The target is a ribonuclease domain-containing protein from Rathayibacter.

Target sequence: MPERPTTLLERLDTTGEKFPNIRGGQTYDNRPEEGYMFLPTARSDGSPISYKEYDLYPKVPGQKRGLERLVTGDDGSAYYTSDHYHNFIQIRGEQ

Starting nanobody, numbered sequentially along the chain: QVQLQESGGGSVQAGGSLTLSCAASGYLYFVEQFGWFRQAPGKENEGVAAIDTYDGETTYADSVKGRFTISRDNAKDTVYLRMNSLKPEDTAIYYCASARGGYEIFSGYNYWGQGTQVTVSS

This is the structural model for those sequences.
């Protein structure tokens, strides 16, 4: 896993800010879809988790958006995808 | 899943115009690009035009630049291909397609419509 997702997560934890001029901070729609990894819907206490997503790089003109995202839960969890939400690597779990 | 339905095909004289429509439905959250493709008899499928859902950037095949315009109505989840100055060489089945992500403009399309026939006669 590259360092850039962890760098963004640390920035969010300490300042609350995403990378400037890069898309991010919108709600991630976590639901069961064929071919996509379904993330946990509830905390250990049963309360629901809401997710936000962040691009890691700006869009390059003349190309489609890159595939890499950081996804953060309001339970403190964080996930990295390099393949456009099909698979995630867990950076950290519920805090 | 994504469903795509083309309409607006038909027959037209050379020099004429047609506008194709593509109604998109289903789970569109992950769609990052829409494209129009065409396949003429005996030829391979080729990309014609693409539009980015994030910033609206458009890309065209050289053979259609200046004649075709792709556009999108986000409120209706509809993509259009306005085709002007049509030539017999534009005769093909036209397909609407959607892509979830990737780096290449005319690759990685994973949902496709059934196609609509465009016939341009001299």
């Amino acid at each position: 896993m590259p360092e850039r997702p962890t760098t963004l997560l640390e920035r969010l934890d300490t300042t609350g800010e995403k990378f400037p001029n890069i898309r991010g901070g919108q709600t991630y729609d976590n639901r069961p879809e064929e071919g996509y990894m379904f993330l946990p819907t509830a905390r250990s206490d049963g309360s629901p988790i809401s997710y936000k997503e962040y691009d890691l790089y700006p869009k390059v003109p003349g190309q489609k958006r890159g595939l890499e995202r950081l996804v953060t839960g309001d339970d403190g969890s964080a996930y990295y995808t390099s393949d456009h939400y099909h698979n995630f690597i867990q950076i950290r779990g519920e805090q | 899943q994504v469903q795509l339905q083309e309409s607006g095909g038909g027959s037209v004289q050379a020099g004429g115009s047609l506008t194709l429509s593509c109604a998109a439905s289903g789970y569109l959250y992950f769609v990052e690009q829409f494209g129009w493709f065409r396949q003429a008899p005996g030829k391979e499928n080729e990309g014609v035009a693409a539009i980015d859902t994030y910033d609206g950037e458009t890309t065209y095949a050289d053979s259609v630049k200046g004649r075709f315009t792709i556009s999108r109505d986000n409120a209706k989840d509809t993509v259009y291909l306005r085709m002007n100055s049509l030539k017999p060489e534009d005769t093909a089945i036209y397909y609407c397609a959607s892509a979830r992500g990737g780096y290449e403009i005319f690759s990685g399309y994973n949902y496709w419509g059934q196609g609509t026939q465009v016939t341009v006669s001299s």

All structures and outcomes below are a model's predictions, and none has been checked by experiment.

## Step 1: E57A and R100M

In the binder's CDR2, E57 forms a salt bridge with target K59, rests against P61 and hydrogen-bonds to the backbone of G62. In CDR3, R100 hydrogen-bonds to target Y36 and H84. With both replaced, the design ranks about the same, so the starting sequence remains the working design. A57 only grazes target K59, while M100 lies against H84 and H86. Either the lost contacts matter little or the methionine's packing offsets them.

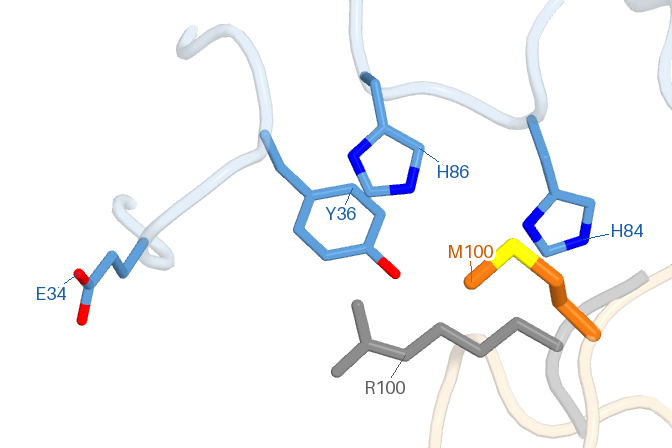
R100M near target Y36, H84 and H86, with the old side chain in gray, the new one in orange and target residues in blue. These views use one predicted model apiece and draw its polar contacts as dashes; a bond that most other predictions lack is treated as absent in the text.

## Step 2: F30Y and Y54P

F30, in CDR1, nestles among target Y28, Y36, H84 and Y85, and Y54, in CDR2, leans on target R23 and R65. The paired change ranks worse and is dropped. The model cannot place this variant reliably. Proline removes an aromatic ring and restricts the backbone, a plausible cost, but this step alone cannot separate the changes.

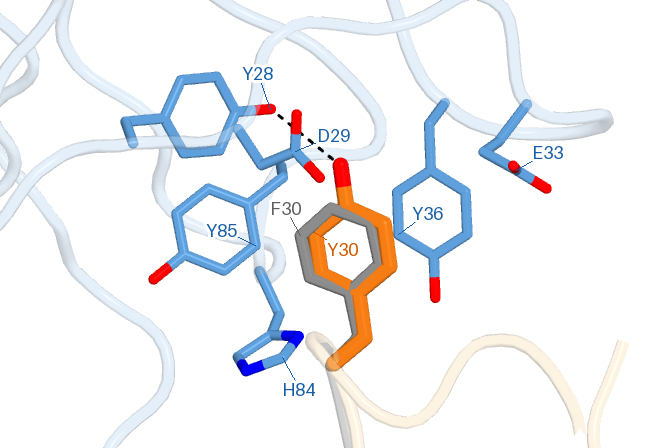
F30Y among target Y28, Y36, H84 and Y85.

## Step 3: E32Y and E57Q

Both changes remove a negative charge. Binder E32, in CDR1, pairs with target R65 and R69 and hydrogen-bonds to H84, while binder E57 pairs with target K59. Predicted affinity is far lower, and neither change is kept. The binding geometry is uncertain. Since losing E57 was tolerated in step 1, suspicion falls on putting a bulky, neutral ring in place of an acid that faces arginines.

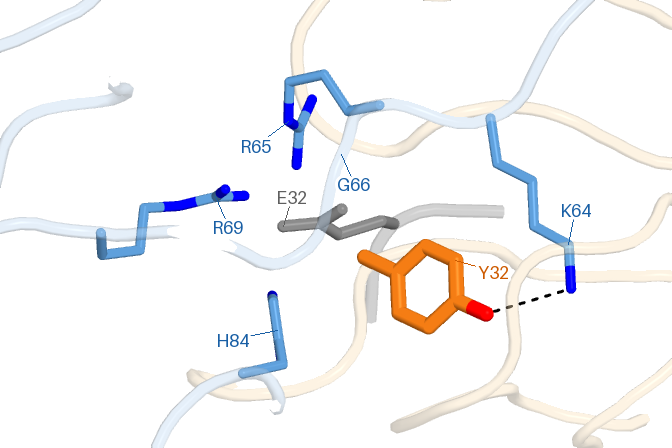
E32Y beside target R65, R69 and H84.

## Step 4: I105L

I105, in CDR3, sits against target G62 and Q63. Leucine comes out behind in the prediction, so isoleucine stays. The two differ only in where they branch, and with no dependable model of the complex, contacts cannot explain the loss.

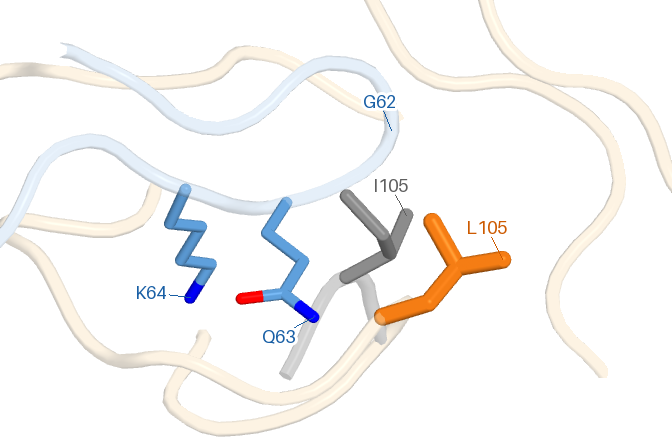
I105L next to target G62, Q63 and K64.

## Step 5: F30I and G101Y

Binder F30 occupies the target's aromatic patch around Y28, Y36 and Y85, and G101, in CDR3, bonds through its backbone to target K64. The predicted effect is strongly negative, and the pair is discarded. No trustworthy placement emerges. Isoleucine may fill the patch poorly, tyrosine may crowd a spot that held no side chain, or both.

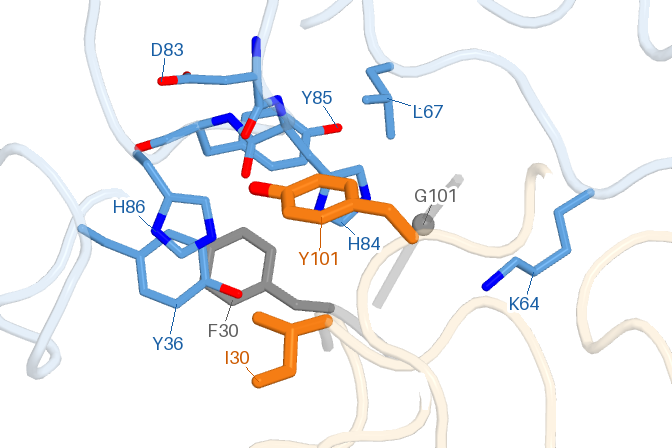
G101Y and F30I laid onto the earlier design's pose, near target Y36, K64, H84 and Y85.

## Step 6: F30Y

This change adds only a hydroxyl to the binder ring lying among target Y28, Y36, H84 and Y85. It ranks better and joins the working design. Y30 still packs with target Y36, H84 and Y85 and now hydrogen-bonds to Y28, although binder R100 loses touch with target Y36. Keeping the ring while adding a polar bond probably explains the gain, which also points to Y54P as the liability in step 2.

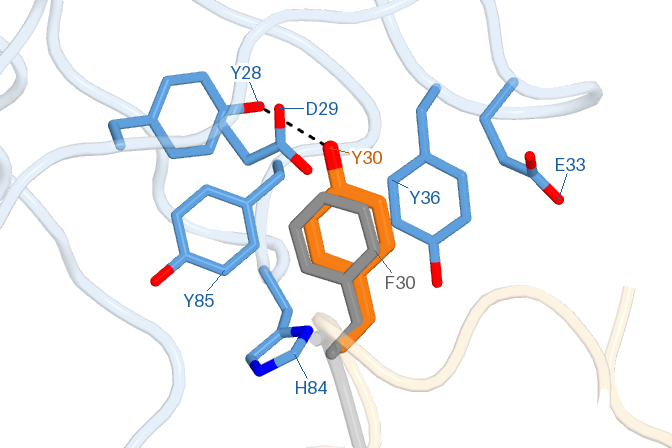
F30Y with target Y28, E33, Y36, H84 and Y85.

## Step 7: R100T and G101D

In the working design, R100 rests on target H84 and H86 and hydrogen-bonds to the latter, while G101 merely brushes K64 to L67 and H84. Predicted affinity is higher, and both changes are carried forward. T100 bonds through its backbone to target H84. D101 takes over the hydrogen bond to target H86 and makes a backbone bond to K64. An acid may suit these histidines better than an arginine does, though the credit belongs to the pair.

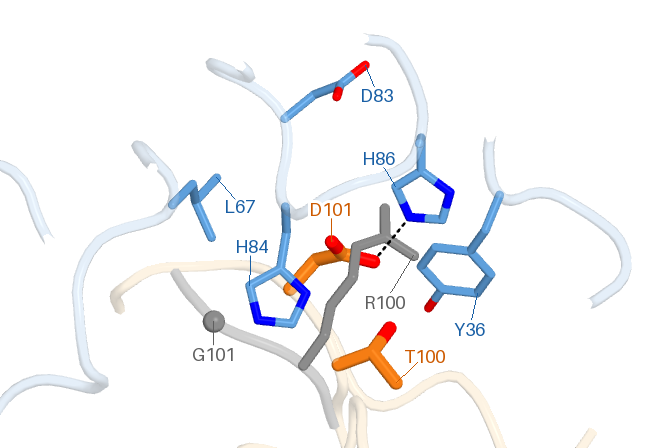
G101D and R100T near target Y36, H84 and H86, with the old binder laid onto the new pose.

## Step 8: T100F

Binder T100 holds target H84 through its backbone. With phenylalanine here the design ranks worse, so threonine is retained. F100 preserves that bond and adds packing against target Y36. The contacts offer no reason for the decline, and extra contact evidently need not improve a design.

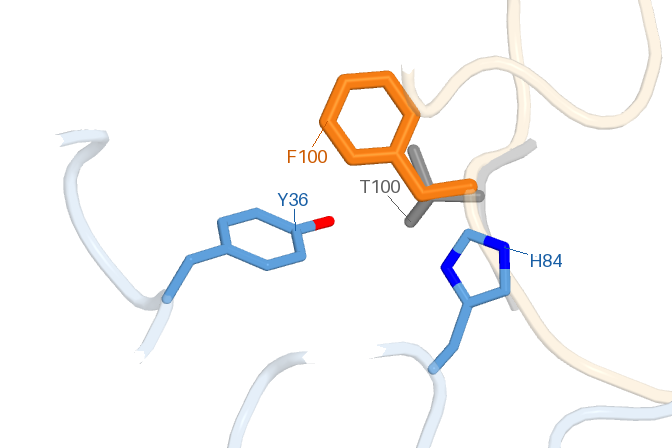
T100F beside target Y36 and H84.

## Step 9: Y30F and G102P

Binder Y30 hydrogen-bonds to target Y28 within the aromatic patch, and G102, in CDR3, skims target K64, R65 and L67. The variant comes out behind in the prediction and is set aside. P102 packs against target K64 and L67, but F30 cannot make the bond to Y28, and binder D101 loses its backbone bond to K64. The missing hydroxyl fits step 6, and a stiffer loop may add to the cost.

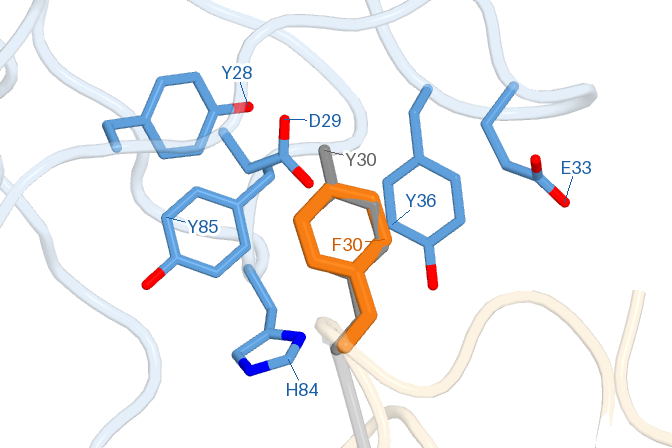
Y30F among target Y28, E33, Y36, H84 and Y85.

## Step 10: D101V

Binder D101 hydrogen-bonds to target H86 and, through its backbone, to K64. The predicted effect of valine is negative, and aspartate stays. V101 simply rests against target H84, with neither bond remaining. This isolated change suggests that the site values a hydrogen-bonding side chain over a hydrophobic one of similar size.

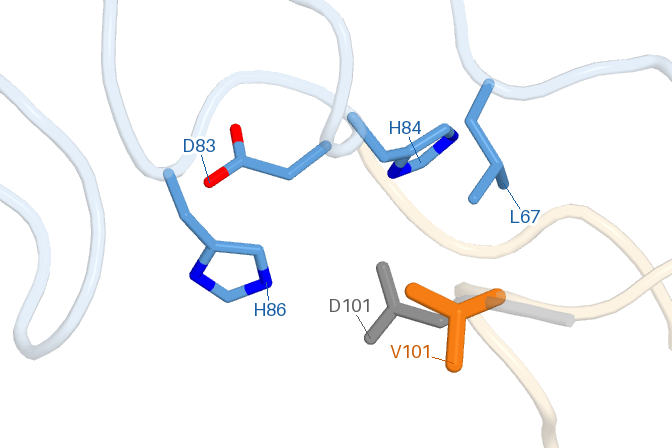
D101V near target L67, H84 and H86.

## Step 11: A99Y and I105Y

In CDR3, A99 scarcely reaches target K64, and I105 lies against G62 and Q63. The double tyrosine variant ranks worse and is not adopted. Y99 presses on target K64, Y105 finds no lasting partner, and binder D101 and E104 both lose their backbone bonds to K64. The added bulk may shift the loop, but either change could be responsible.

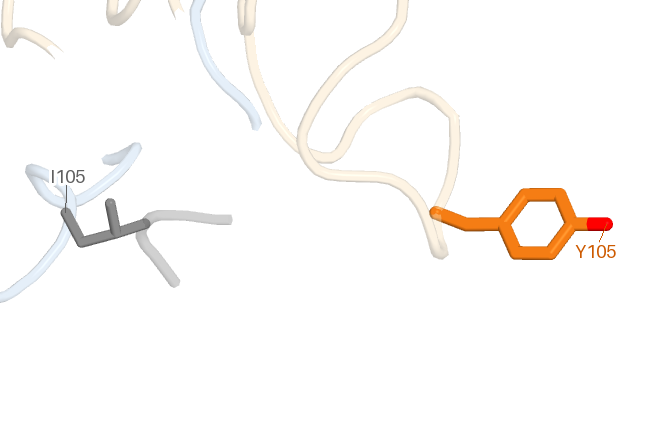
I105Y, with the old binder laid onto the new pose and no target residue close enough to draw.

## Step 12: Q33D and Y103R

Q33, in CDR1, packs against target K64. Y103, in CDR3, shares a backbone hydrogen bond with that lysine and covers target G66 and L67. The pair comes out ahead in the prediction and enters the working design. D33 forms a salt bridge with target K64, whereas R103 makes only glancing contact. The new charge pair is the most visible explanation, although neither change is tested alone.

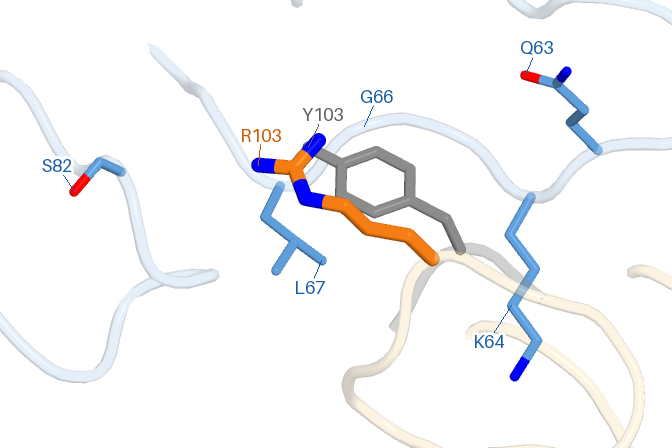
Y103R near target K64, G66, L67 and S82.

## Step 13: D52G

D52, in CDR2, forms a salt bridge with target K59. Predicted affinity is essentially unchanged with glycine, and the working design keeps aspartate. G52 has no persistent contact with the target. Binder D55 and E57 also lie near that lysine and may make any one acid dispensable, in line with step 1.

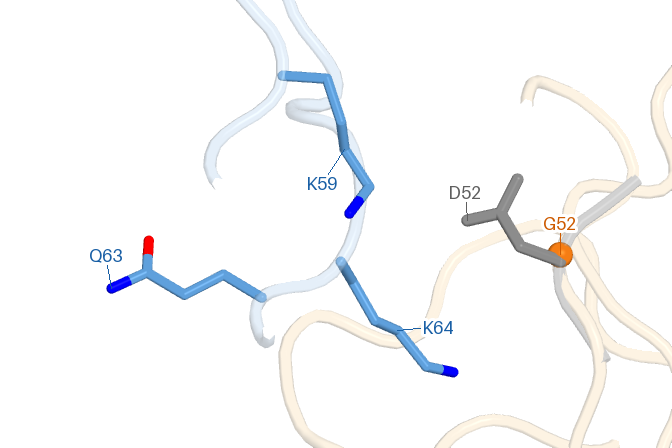
D52G beside target K59, Q63 and K64.

## Step 14: T100I and D101I

Binder T100 bonds through its backbone to target H84, and D101 hydrogen-bonds to H86. With isoleucine at both positions the design ranks far worse, and the changes are rejected. I100 hardly meets target Y36 and H84, I101 leans on L67, and both histidine bonds disappear. As in step 10, hydrophobic packing seems a poor substitute for polar contacts here.

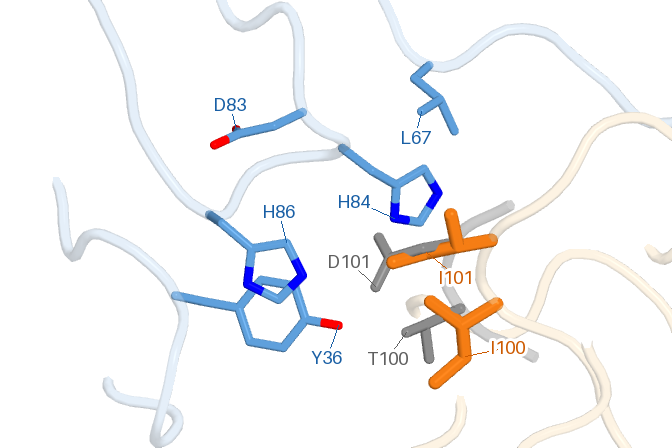
D101I and T100I near target Y36, L67, H84 and H86.

## Step 15: Y27F and Y30L

In CDR1, Y27 hydrogen-bonds to the side chain and backbone of target D29 and lies along R31 and E33, while Y30 bonds to target Y28. The variant falls far behind in the prediction, so both tyrosines remain. F27 keeps its packing and L30 still touches target Y36 and Y85, but the hydrogen bonds are gone. Losing the hydroxyls, along with the ring at position 30, is the likely cause.

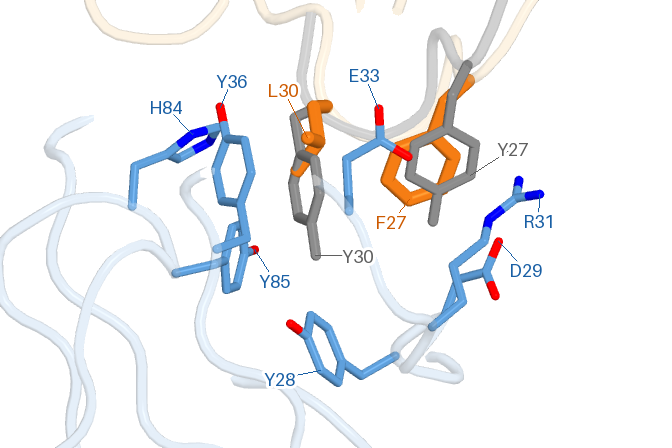
Y30L and Y27F with target Y28, D29, R31, Y36 and Y85.

## Step 16: Y30T and T100I

Binder Y30 bonds to target Y28 and packs with E33, Y36 and Y85, while T100 makes its backbone bond to H84. Predicted affinity is much lower, and the working design is unchanged. I100 keeps the backbone bond. T30 hydrogen-bonds to target Y36 instead of Y28, and binder Y27 loses a bond to target D29. A short side chain probably cannot replace the tyrosine, even with a hydroxyl, though T100I may share the blame.

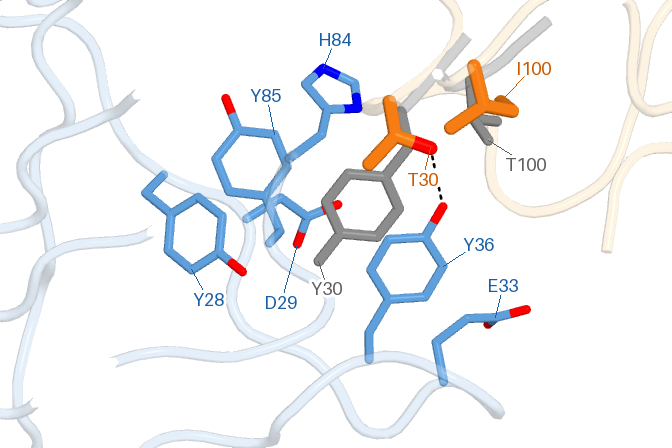
Y30T and T100I near target Y28, Y36, H84 and Y85.

## Step 17: I105Y

Binder I105 now touches only target G62. The predicted effect of tyrosine is positive, and the change is kept. Y105 lies along target G62, Q63 and K64 and hydrogen-bonds to K59, so its reach and hydroxyl probably both help. The same change made no lasting contact in step 11, where it came with A99Y and lacked Q33D and Y103R. Its value therefore appears to depend on its neighbours.

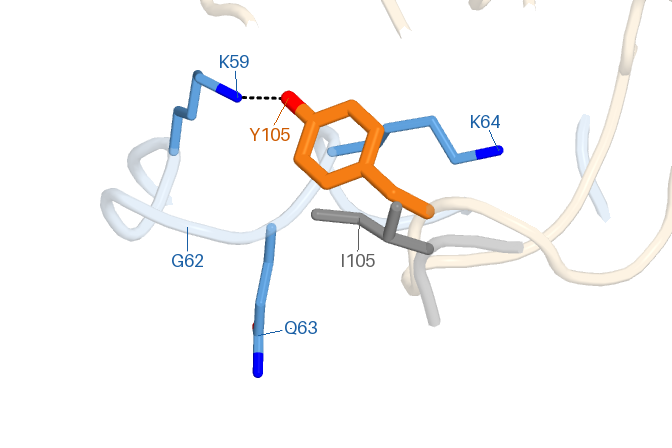
I105Y against target K59, G62, Q63 and K64.

## The resulting design

The best design carries F30Y, Q33D, R100T, G101D, Y103R and I105Y. It ranks far better than the start, and its interface is predicted with confidence. In this model, binder R103 also forms a salt bridge with target E68, and D101 bonds to both H84 and H86.

Final sequence: QVQLQESGGGSVQAGGSLTLSCAASGYLYYVEDFGWFRQAPGKENEGVAAIDTYDGETTYADSVKGRFTISRDNAKDTVYLRMNSLKPEDTAIYYCASATDGREYFSGYNYWGQGTQVTVSS

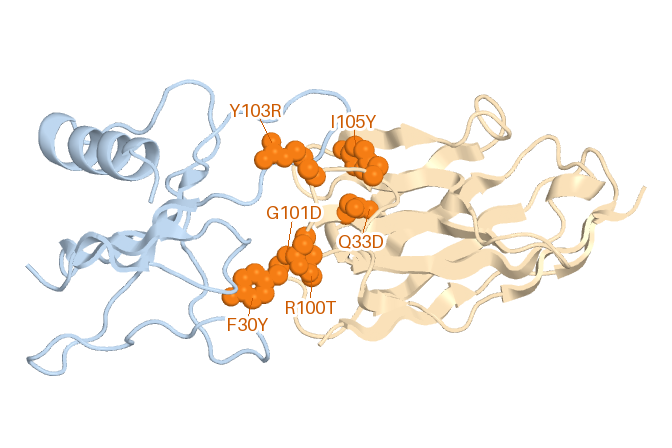
The whole final complex, with the target in pale blue, the binder in pale orange and side chains that differ from the start as orange spheres.

## What this target wants

The predictions favor tyrosines in CDR1 against the target's surface around Y28, D29, Y36 and Y85. The evidence is clearest at binder position 30, where tyrosine outranks phenylalanine and every variant with a smaller residue falls far behind, always alongside a second change. Binder Y27 and Y29 also supply hydrogen bonds, though Y29 is never varied.

They also favor acids facing the target's basic loop: binder E32 at R65 and R69, and D33 at K64. Around target K59, binder D52 or E57 seems individually expendable. Beside the target's histidines, compact polar residues do best, with threonine at binder position 100 and aspartate at 101. Tyrosine at 105 helps in the final context, while the separate worth of R103 is unknown.

The predictions argue against hydrophobic replacements at binder position 101, phenylalanine at 100 and leucine at 105. Proline at 54 is a likely liability, and proline at 102 and tyrosine at 32 or 99 appear only in losing pairs. Added packing that displaces hydrogen bonds to target Y28, K64 or H86 tends to lower predicted affinity.